A binder for this site on LiaR, a transcriptional regulatory protein from Micrococcales, has two kinds of chemistry to satisfy. It must cover a greasy patch of leucine, valine, alanine and proline while accommodating the charged and polar groups nearby, which are costly to pull out of water.

The target sequence: MIRVLLVDDDPLVRQLLSAVLAAAPDVDVVGTATDGDEVADAVAAHRPDVVLMDLQMRRVGGIAATAALQRRPDAPRVVALTSFGSDDAVRAALDAGVVGFVNKTADPEDVVKVLRDVAAGHGGLDPAAQRALIDGRGADRAGTDRQREAQVRLAALTAREREVVEWLPHGLSNPQIAERTYLSASTVKQHLSSAMRTLGVDSREALAVVVDRAGATARPD

The starting design, a 66-residue minibinder with two helices joined by a loop: SKEVMEAVIRAAIKYVKIKNRIEKSLSELEEAVWEDDELYAEWEKLADETNAVFKEISNEFIELLQ

Here is the predicted structure of the unmutated complex.
């Protein structure tokens, strides 16, 4: 019996995947969570084998929630739920400890197959994600160099830009960041645009990866 | 009723695919209007209206999947 925790902020996705998985006799959905800040408690309560983790949630994103789980002994295996992804988002999820990827609209048989493969100790990753995982297992020296490089890149940002981008690994929207930083949503937008231009990145996900690698993720109170 | 539930699941999967594609298009449009304050405000209104419609349709599917 594969014990699964479903984590997604869309109630239709939770209901749909529960219905899909109910047809698999070797799968049991033991609980649900609606946001990344609920995940640690839900894992402690339900003790799942596998977590299906939405990467983009309102308060705490799935990458940050996965990283927090991986700091614990006996962490469950994490499979990312994605609607789309970039190479940077895939790398960040793998660095956080994700071992598989499933599209939210995958055929029911494919969802179940990924869960069975991951529960058996195999990866549910495409070739590009598998390659990124292998590279991420590099020596501690390689990890230290990546952190140092990310810290140098962030140093090129203004203090206000850094304050704003440090919330990105949580998956917050511009209005949500504005609330945390006491800025307007328009000002947050300006800082993010400027930060992307300064760092030469083309997405919010790429900014989030740089922040995460630097160890600069803002800590919610 | 088993056949009905399977049809509802297939329809819900198709709806989620369409919703995700529209959300991606909205995100790409945000990037296109990012530096124009008037257009960004129009985008925010469009996104809010779109999300309200998605919530309504999603609730109907949730009821059908029970």
């Amino acid at each position: 019996m594969i014990r699964v925790l479903l984590v997604d902020d869309d109630p239709l996705v939770r209901q749909l995947l529960s219905a899909v998985l109910a047809a698999a006799p070797d799968v049991d959905v033991v609980g649900t969570a609606t946001d990344g800040d609920e995940v640690a408690d839900a894992v402690a309560a339900h003790r799942p084998d596998v977590v299906l983790m939405d990467l983009q949630m309102r308060r705490v994103g799935g990458i940050a929630a996965t990283a927090a789980l991986q700091r614990r002994p006996d962490a469950p295996r994490v499979v990312a739920l994605t609607s789309f992804g970039s190479d940077d988002a895939v790398r960040a999820a793998l660095d956080a400890g994700v071992v598989g990827f499933v599209n939210k609209t995958a055929d029911p048989e494919d969802v179940v197959k990924v869960l069975r493969d991951v529960a058996a100790g195999h990866g549910g990753l495409d070739p590009a994600a598998q390659r990124a995982l292998i590279d991420g297992r590099g020596a501690d020296r390689a990890g230290t160099d990546r952190q140092r490089e990310a810290q140098v890149r962030l140093a090129a940002l203004t203090a206000r830009e850094r304050e704003v981008v440090e919330w990105l690994p949580h998956g917050l929207s511009n209005p949500q960041i504005a609330e945390r930083t006491y800025l307007s949503a328009s000002t947050v937008k300006q800082h993010l645009s400027s930060a992307m231009r300064t760092l030469g990145v083309d997405s919010r996900e790429a900014l989030a990866v740089v922040v995460d690698r630097a160890g600069a993720t803002a800590r919610p109170d | 009723s088993k056949e009905v539930m399977e049809a509802v699941i297939r329809a819900a999967i198709k709806y989620v695919k369409i919703k995700n594609r529209i959300e991606k298009s909205l995100s790409e449009l945000e990037e296109a209007v990012w530096e124009d304050d008037e257009l960004y405000a129009e985008w925010e209104k469009l996104a809010d209206e779109t999300n309200a419609v998605f919530k309504e349709i999603s609730n109907e599917f949730i009821e059908l999947l029970q």

Every structure and binding outcome here comes from computation rather than experiment. Each variant is compared with the incumbent, the best design so far, and all swaps are in the binder.

What does F61→S, trading a ring for a small hydroxyl in the second helix, do? It is predicted to destabilize the complex, so the starting design stays. Serine still touches the target's L12, but the binder's S58 slips off that leucine and its L65 leaves target Q15. New hydrogen bonds to target D10 apparently fail to make up for the thinner hydrophobic cover.

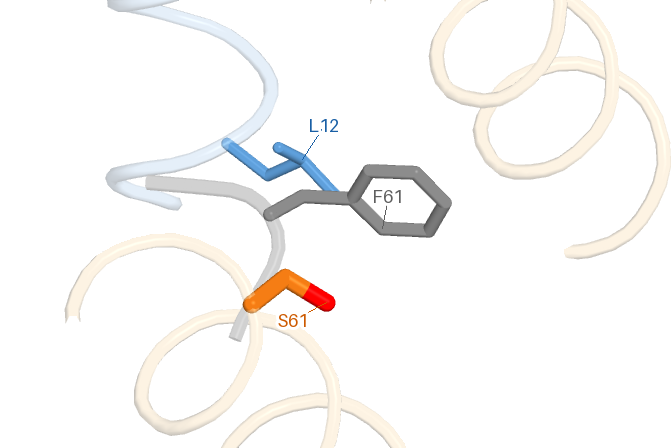
F61→S beside target L12, with the old binder laid onto the new pose; the old side chain is gray, the new one orange and the target's residues blue. In every panel, a dashed line is a polar contact in that particular model; the description keeps to bonds found in a majority of the models.

Does K19→R, exchanging one positive residue for another in the first helix, matter? Computed binding goes up, and this variant becomes the incumbent. Both side chains form a salt bridge with the target's D10. Arginine's flat, hydrogen-bond-rich tip may simply be a better match for the carboxylate.

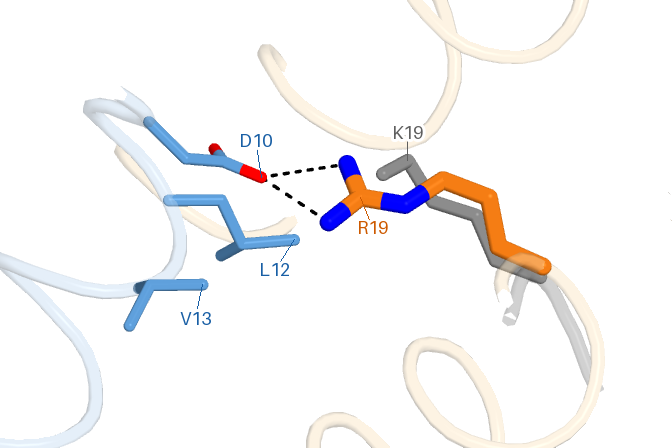
K19→R with target D10, L12 and V13.

How about S58→D, which puts an acid in the second helix? It is a predicted gain and is carried forward. Like serine, aspartate rests against the target's L12, but it also brings a negative charge close to target D10, normally a liability. Elsewhere, a like-charge encounter between binder E31 and target E205 disappears. That may help, though the local contacts don't explain the gain.

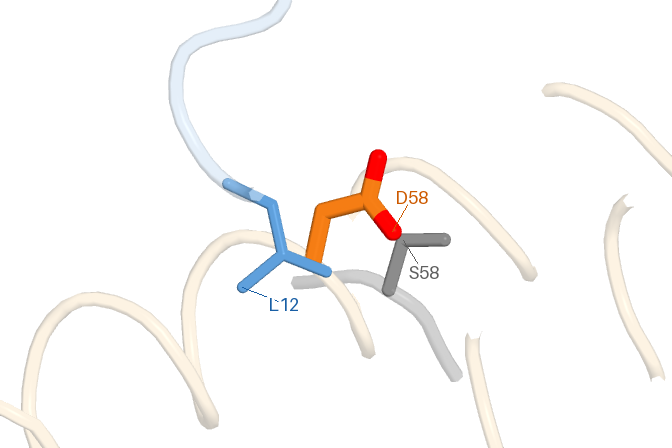
S58→D next to target L12.

What happens when W34→F shrinks the aromatic ring in the loop? Computed binding holds about level, and the incumbent keeps its tryptophan. In that model, tryptophan lies against the target's N174, P175, A185 and K189 and hydrogen-bonds to the backbone of A185. Phenylalanine settles against target K189 and S193, with a hydrogen bond from its own backbone to K189. This region seems able to seat either ring.

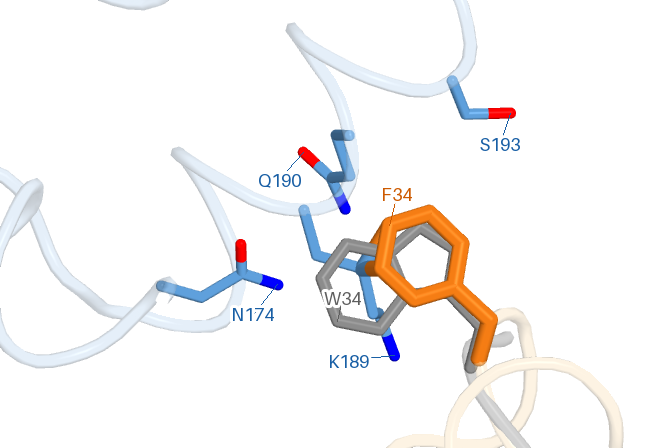
W34→F among target N174, K189, Q190 and S193, with the old binder laid onto the new pose.

And V16→L/N20→Y, enlarging side chains a turn apart in the first helix? The pair is predicted to boost binding and joins the incumbent. Asparagine only grazes the target's S83 and T105, whereas tyrosine lies against both and reaches K104. The new leucine keeps valine's contact with target T105 but loses L12, as does the binder's F61. Fuller coverage of the target's loops is a plausible cause, but neither swap can claim the credit alone.

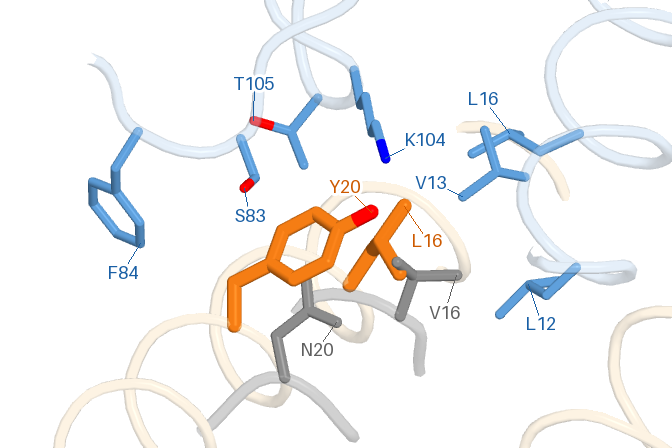
V16→L/N20→Y with target L12, V13, L16, S83, F84, K104 and T105.

Does reversing a loop charge with E35→K register? The prediction hardly moves, so glutamate stays. It hydrogen-bonds to the target's S193, while lysine finds no lasting partner, which suggests that this bond contributes little.

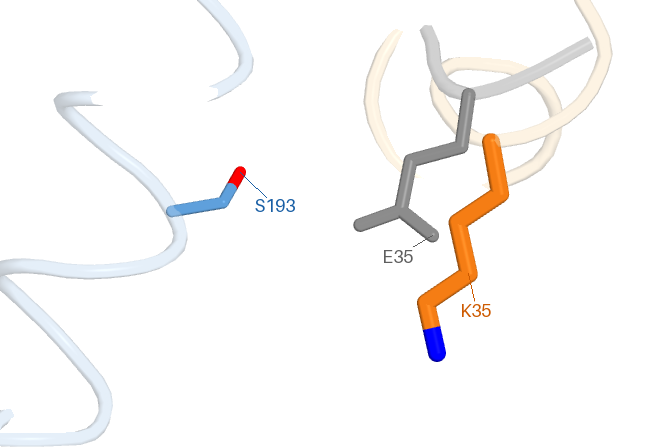
E35→K near target S193.

What comes of D58→V, replacing the acid with a branched hydrocarbon? The result is a large predicted loss, and aspartate remains. Valine still meets the target's L12 and removes the like-charge pairing with D10. The binder's L16 also shifts from target T105 to L12 and V13. On paper this looks reasonable, and the contacts offer no clear reason for so steep a drop.

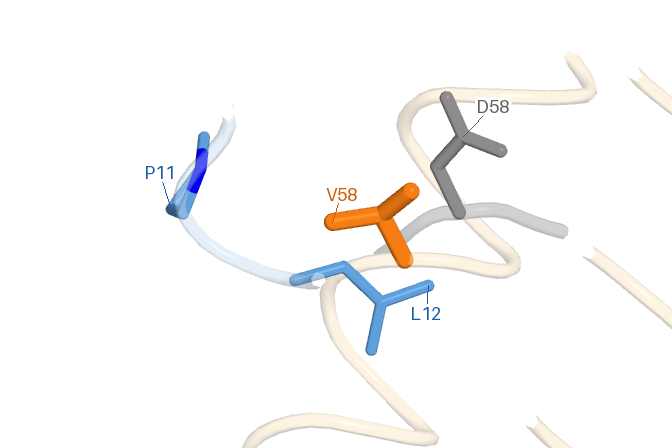
D58→V beside target P11 and L12.

How does I9→F/E35→D fare, with a ring in the first helix and a shorter acid in the loop? It is computed to be unfavorable and is set aside. Isoleucine nestles against the target's L16, A19 and V20. Phenylalanine keeps A19 and V20 but loses the leucine, and so does the binder's I13. Aspartate, meanwhile, drops the hydrogen bond to target S193. Since E35→K loses that bond with little effect, a poorly fitting ring is the likelier culprit, though it is not tested alone.

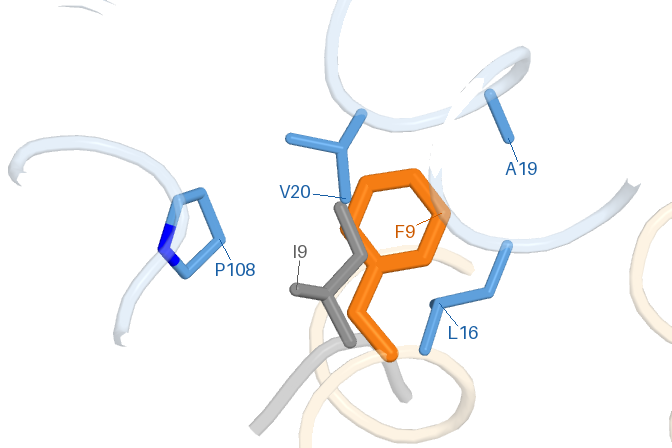
I9→F with target L16, A19, V20 and P108.

What if Y20→F/F61→R removes a hydroxyl from one helix and adds a charge to the other? Predicted binding is essentially unchanged, and neither swap is kept. Phenylalanine covers the target's S83, K104 and T105 just as tyrosine does, so the hydroxyl looks dispensable. Arginine leans on target L12, which the incumbent's F61 only brushes. Its long stem may supply cover that serine cannot, although the two swaps could also offset each other.

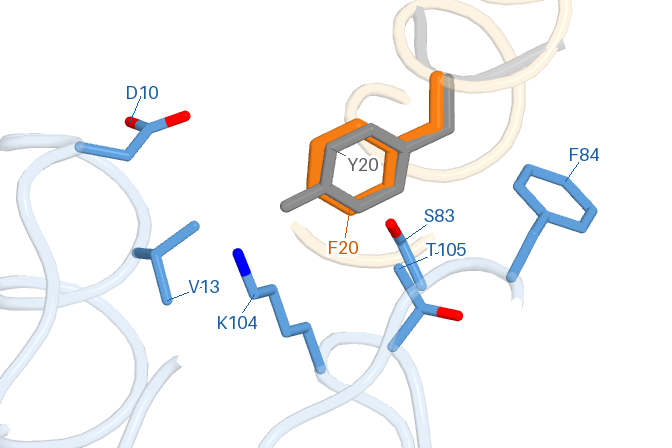
Y20→F with target D10, V13, S83, F84, K104 and T105.

Where does E31→I, late in the first helix, leave things? It is computed to be roughly neutral, and the incumbent stands. Glutamate lies against the target's R204, while isoleucine merely skims D202 and S203. The contact with R204 seems to carry little weight.

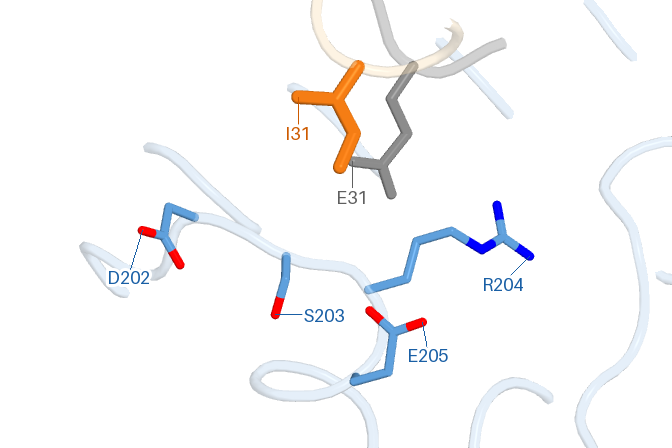
E31→I near target D202, S203, R204 and E205.

What is the effect of I62→N, a polar side chain of similar size in the second helix? Computed binding goes down, so isoleucine is retained. It spans the target's P11, L12 and Q15, whereas asparagine touches only L12. An amide is probably a poor substitute for hydrocarbon against proline and leucine, whose side chains offer it no hydrogen bonds.

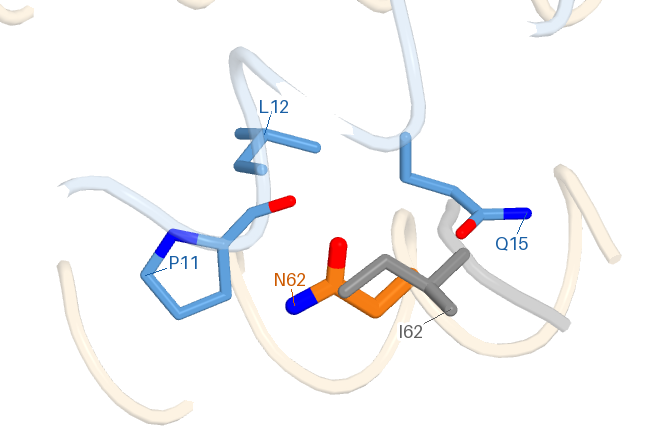
I62→N against target P11, L12 and Q15.

Does removing two negative charges with E31→Q/E35→F shift the balance? The predicted result is about a tie, leaving the incumbent in place. Glutamine preserves the contact with the target's R204. Phenylalanine gives up the hydrogen bond to target S193 and makes only glancing contact with K189. Both positions again look tolerant.

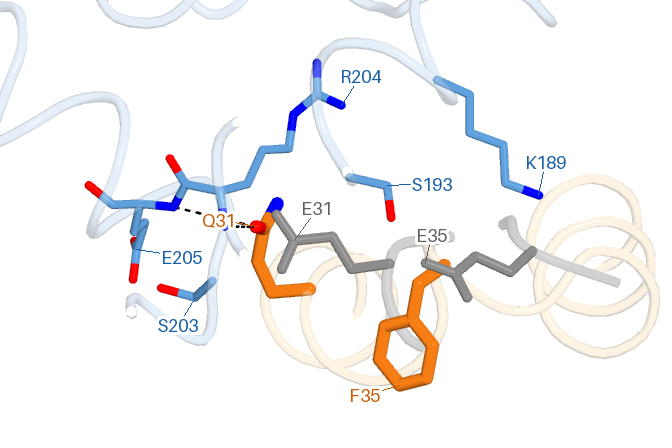
E31→Q/E35→F with target K189, S193, S203, R204 and E205.

How does the first helix take Y20→L, from aromatic to aliphatic? There is no clear predicted gain or loss, and tyrosine stays. Leucine exchanges the contacts with the target's S83, K104 and T105 for F84, while the binder's L16 picks up target V13. The new hydrophobic packing may compensate for the old.

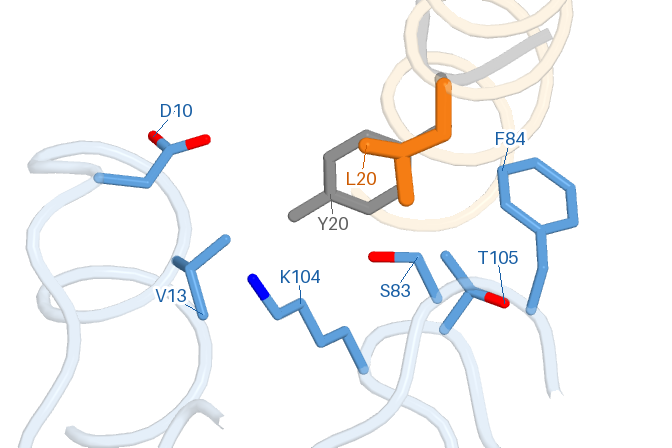
Y20→L with target D10, V13, S83, F84, K104 and T105.

What about D58→I, one carbon larger than valine? It is predicted to diminish binding sharply and is not kept. Isoleucine holds the contact with the target's L12 without aspartate's charge near D10. The binder's L16 again moves off target T105, and its I62 loses Q15. Both valine and isoleucine branch close to the backbone, which may be awkward here.

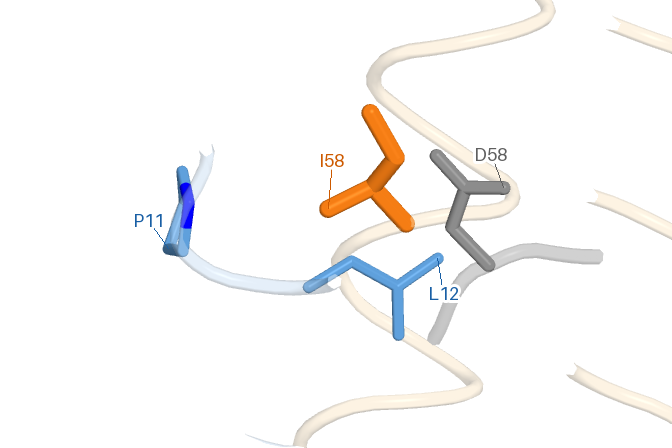
D58→I beside target P11 and L12.

And D58→F, whose bulk starts farther from the backbone? This swap is predicted to destabilize the complex greatly, so aspartate keeps its place. The ring reaches the target's P11 as well as L12, but binder I9 loses target V20 and binder L65 loses its backbone hydrogen bond to Q15. Branching alone therefore cannot explain the pattern. A preference for small polar side chains fits everything tried here, though it remains an inference.

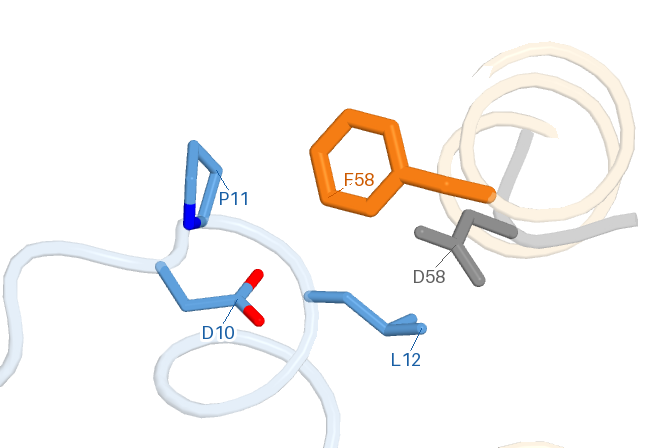
D58→F with target D10, P11 and L12.

The best design overall carries V16→L/K19→R/N20→Y/S58→D. It shows a large predicted gain over the start, with a confidently modelled interface.

Its sequence: SKEVMEAVIRAAIKYLKIRYRIEKSLSELEEAVWEDDELYAEWEKLADETNAVFKEIDNEFIELLQ

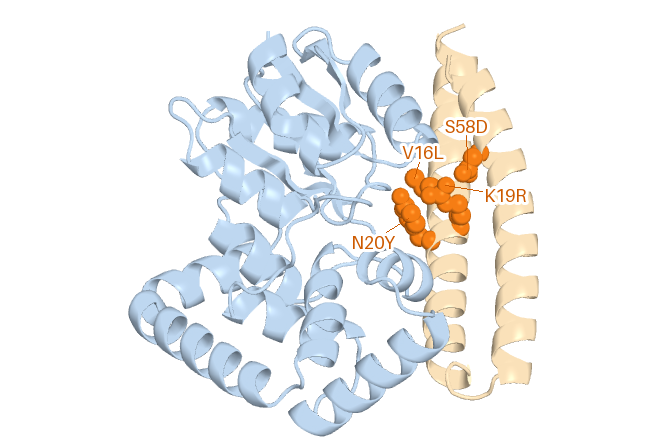
The whole final complex, with the target pale blue, the binder pale orange and the side chains that differ from the start as orange spheres.

For this target, the predictions favor hydrophobic cover over the helical patch from P11 to V20, supplied by the binder's I9, I13, Y15, I62 and L65. Of these, only positions 9 and 62 are varied, and isoleucine is the favored choice at both. At the patch's edge, the predictions prefer arginine at binder position 19 to pair with target D10, and aspartate at 58 despite the neighboring like charge. Leucine at 16 together with a sizeable residue at 20 suits the target's loops, with tyrosine, phenylalanine and leucine all appearing workable at 20.

Toward the binder's loop, either tryptophan or phenylalanine at 34 can rest on target K189, while positions 31 and 35 accept varied chemistry. The predictions argue against serine at 61, asparagine at 62 and probably phenylalanine at 9, and most strongly against a bulky or branched hydrophobic side chain at 58.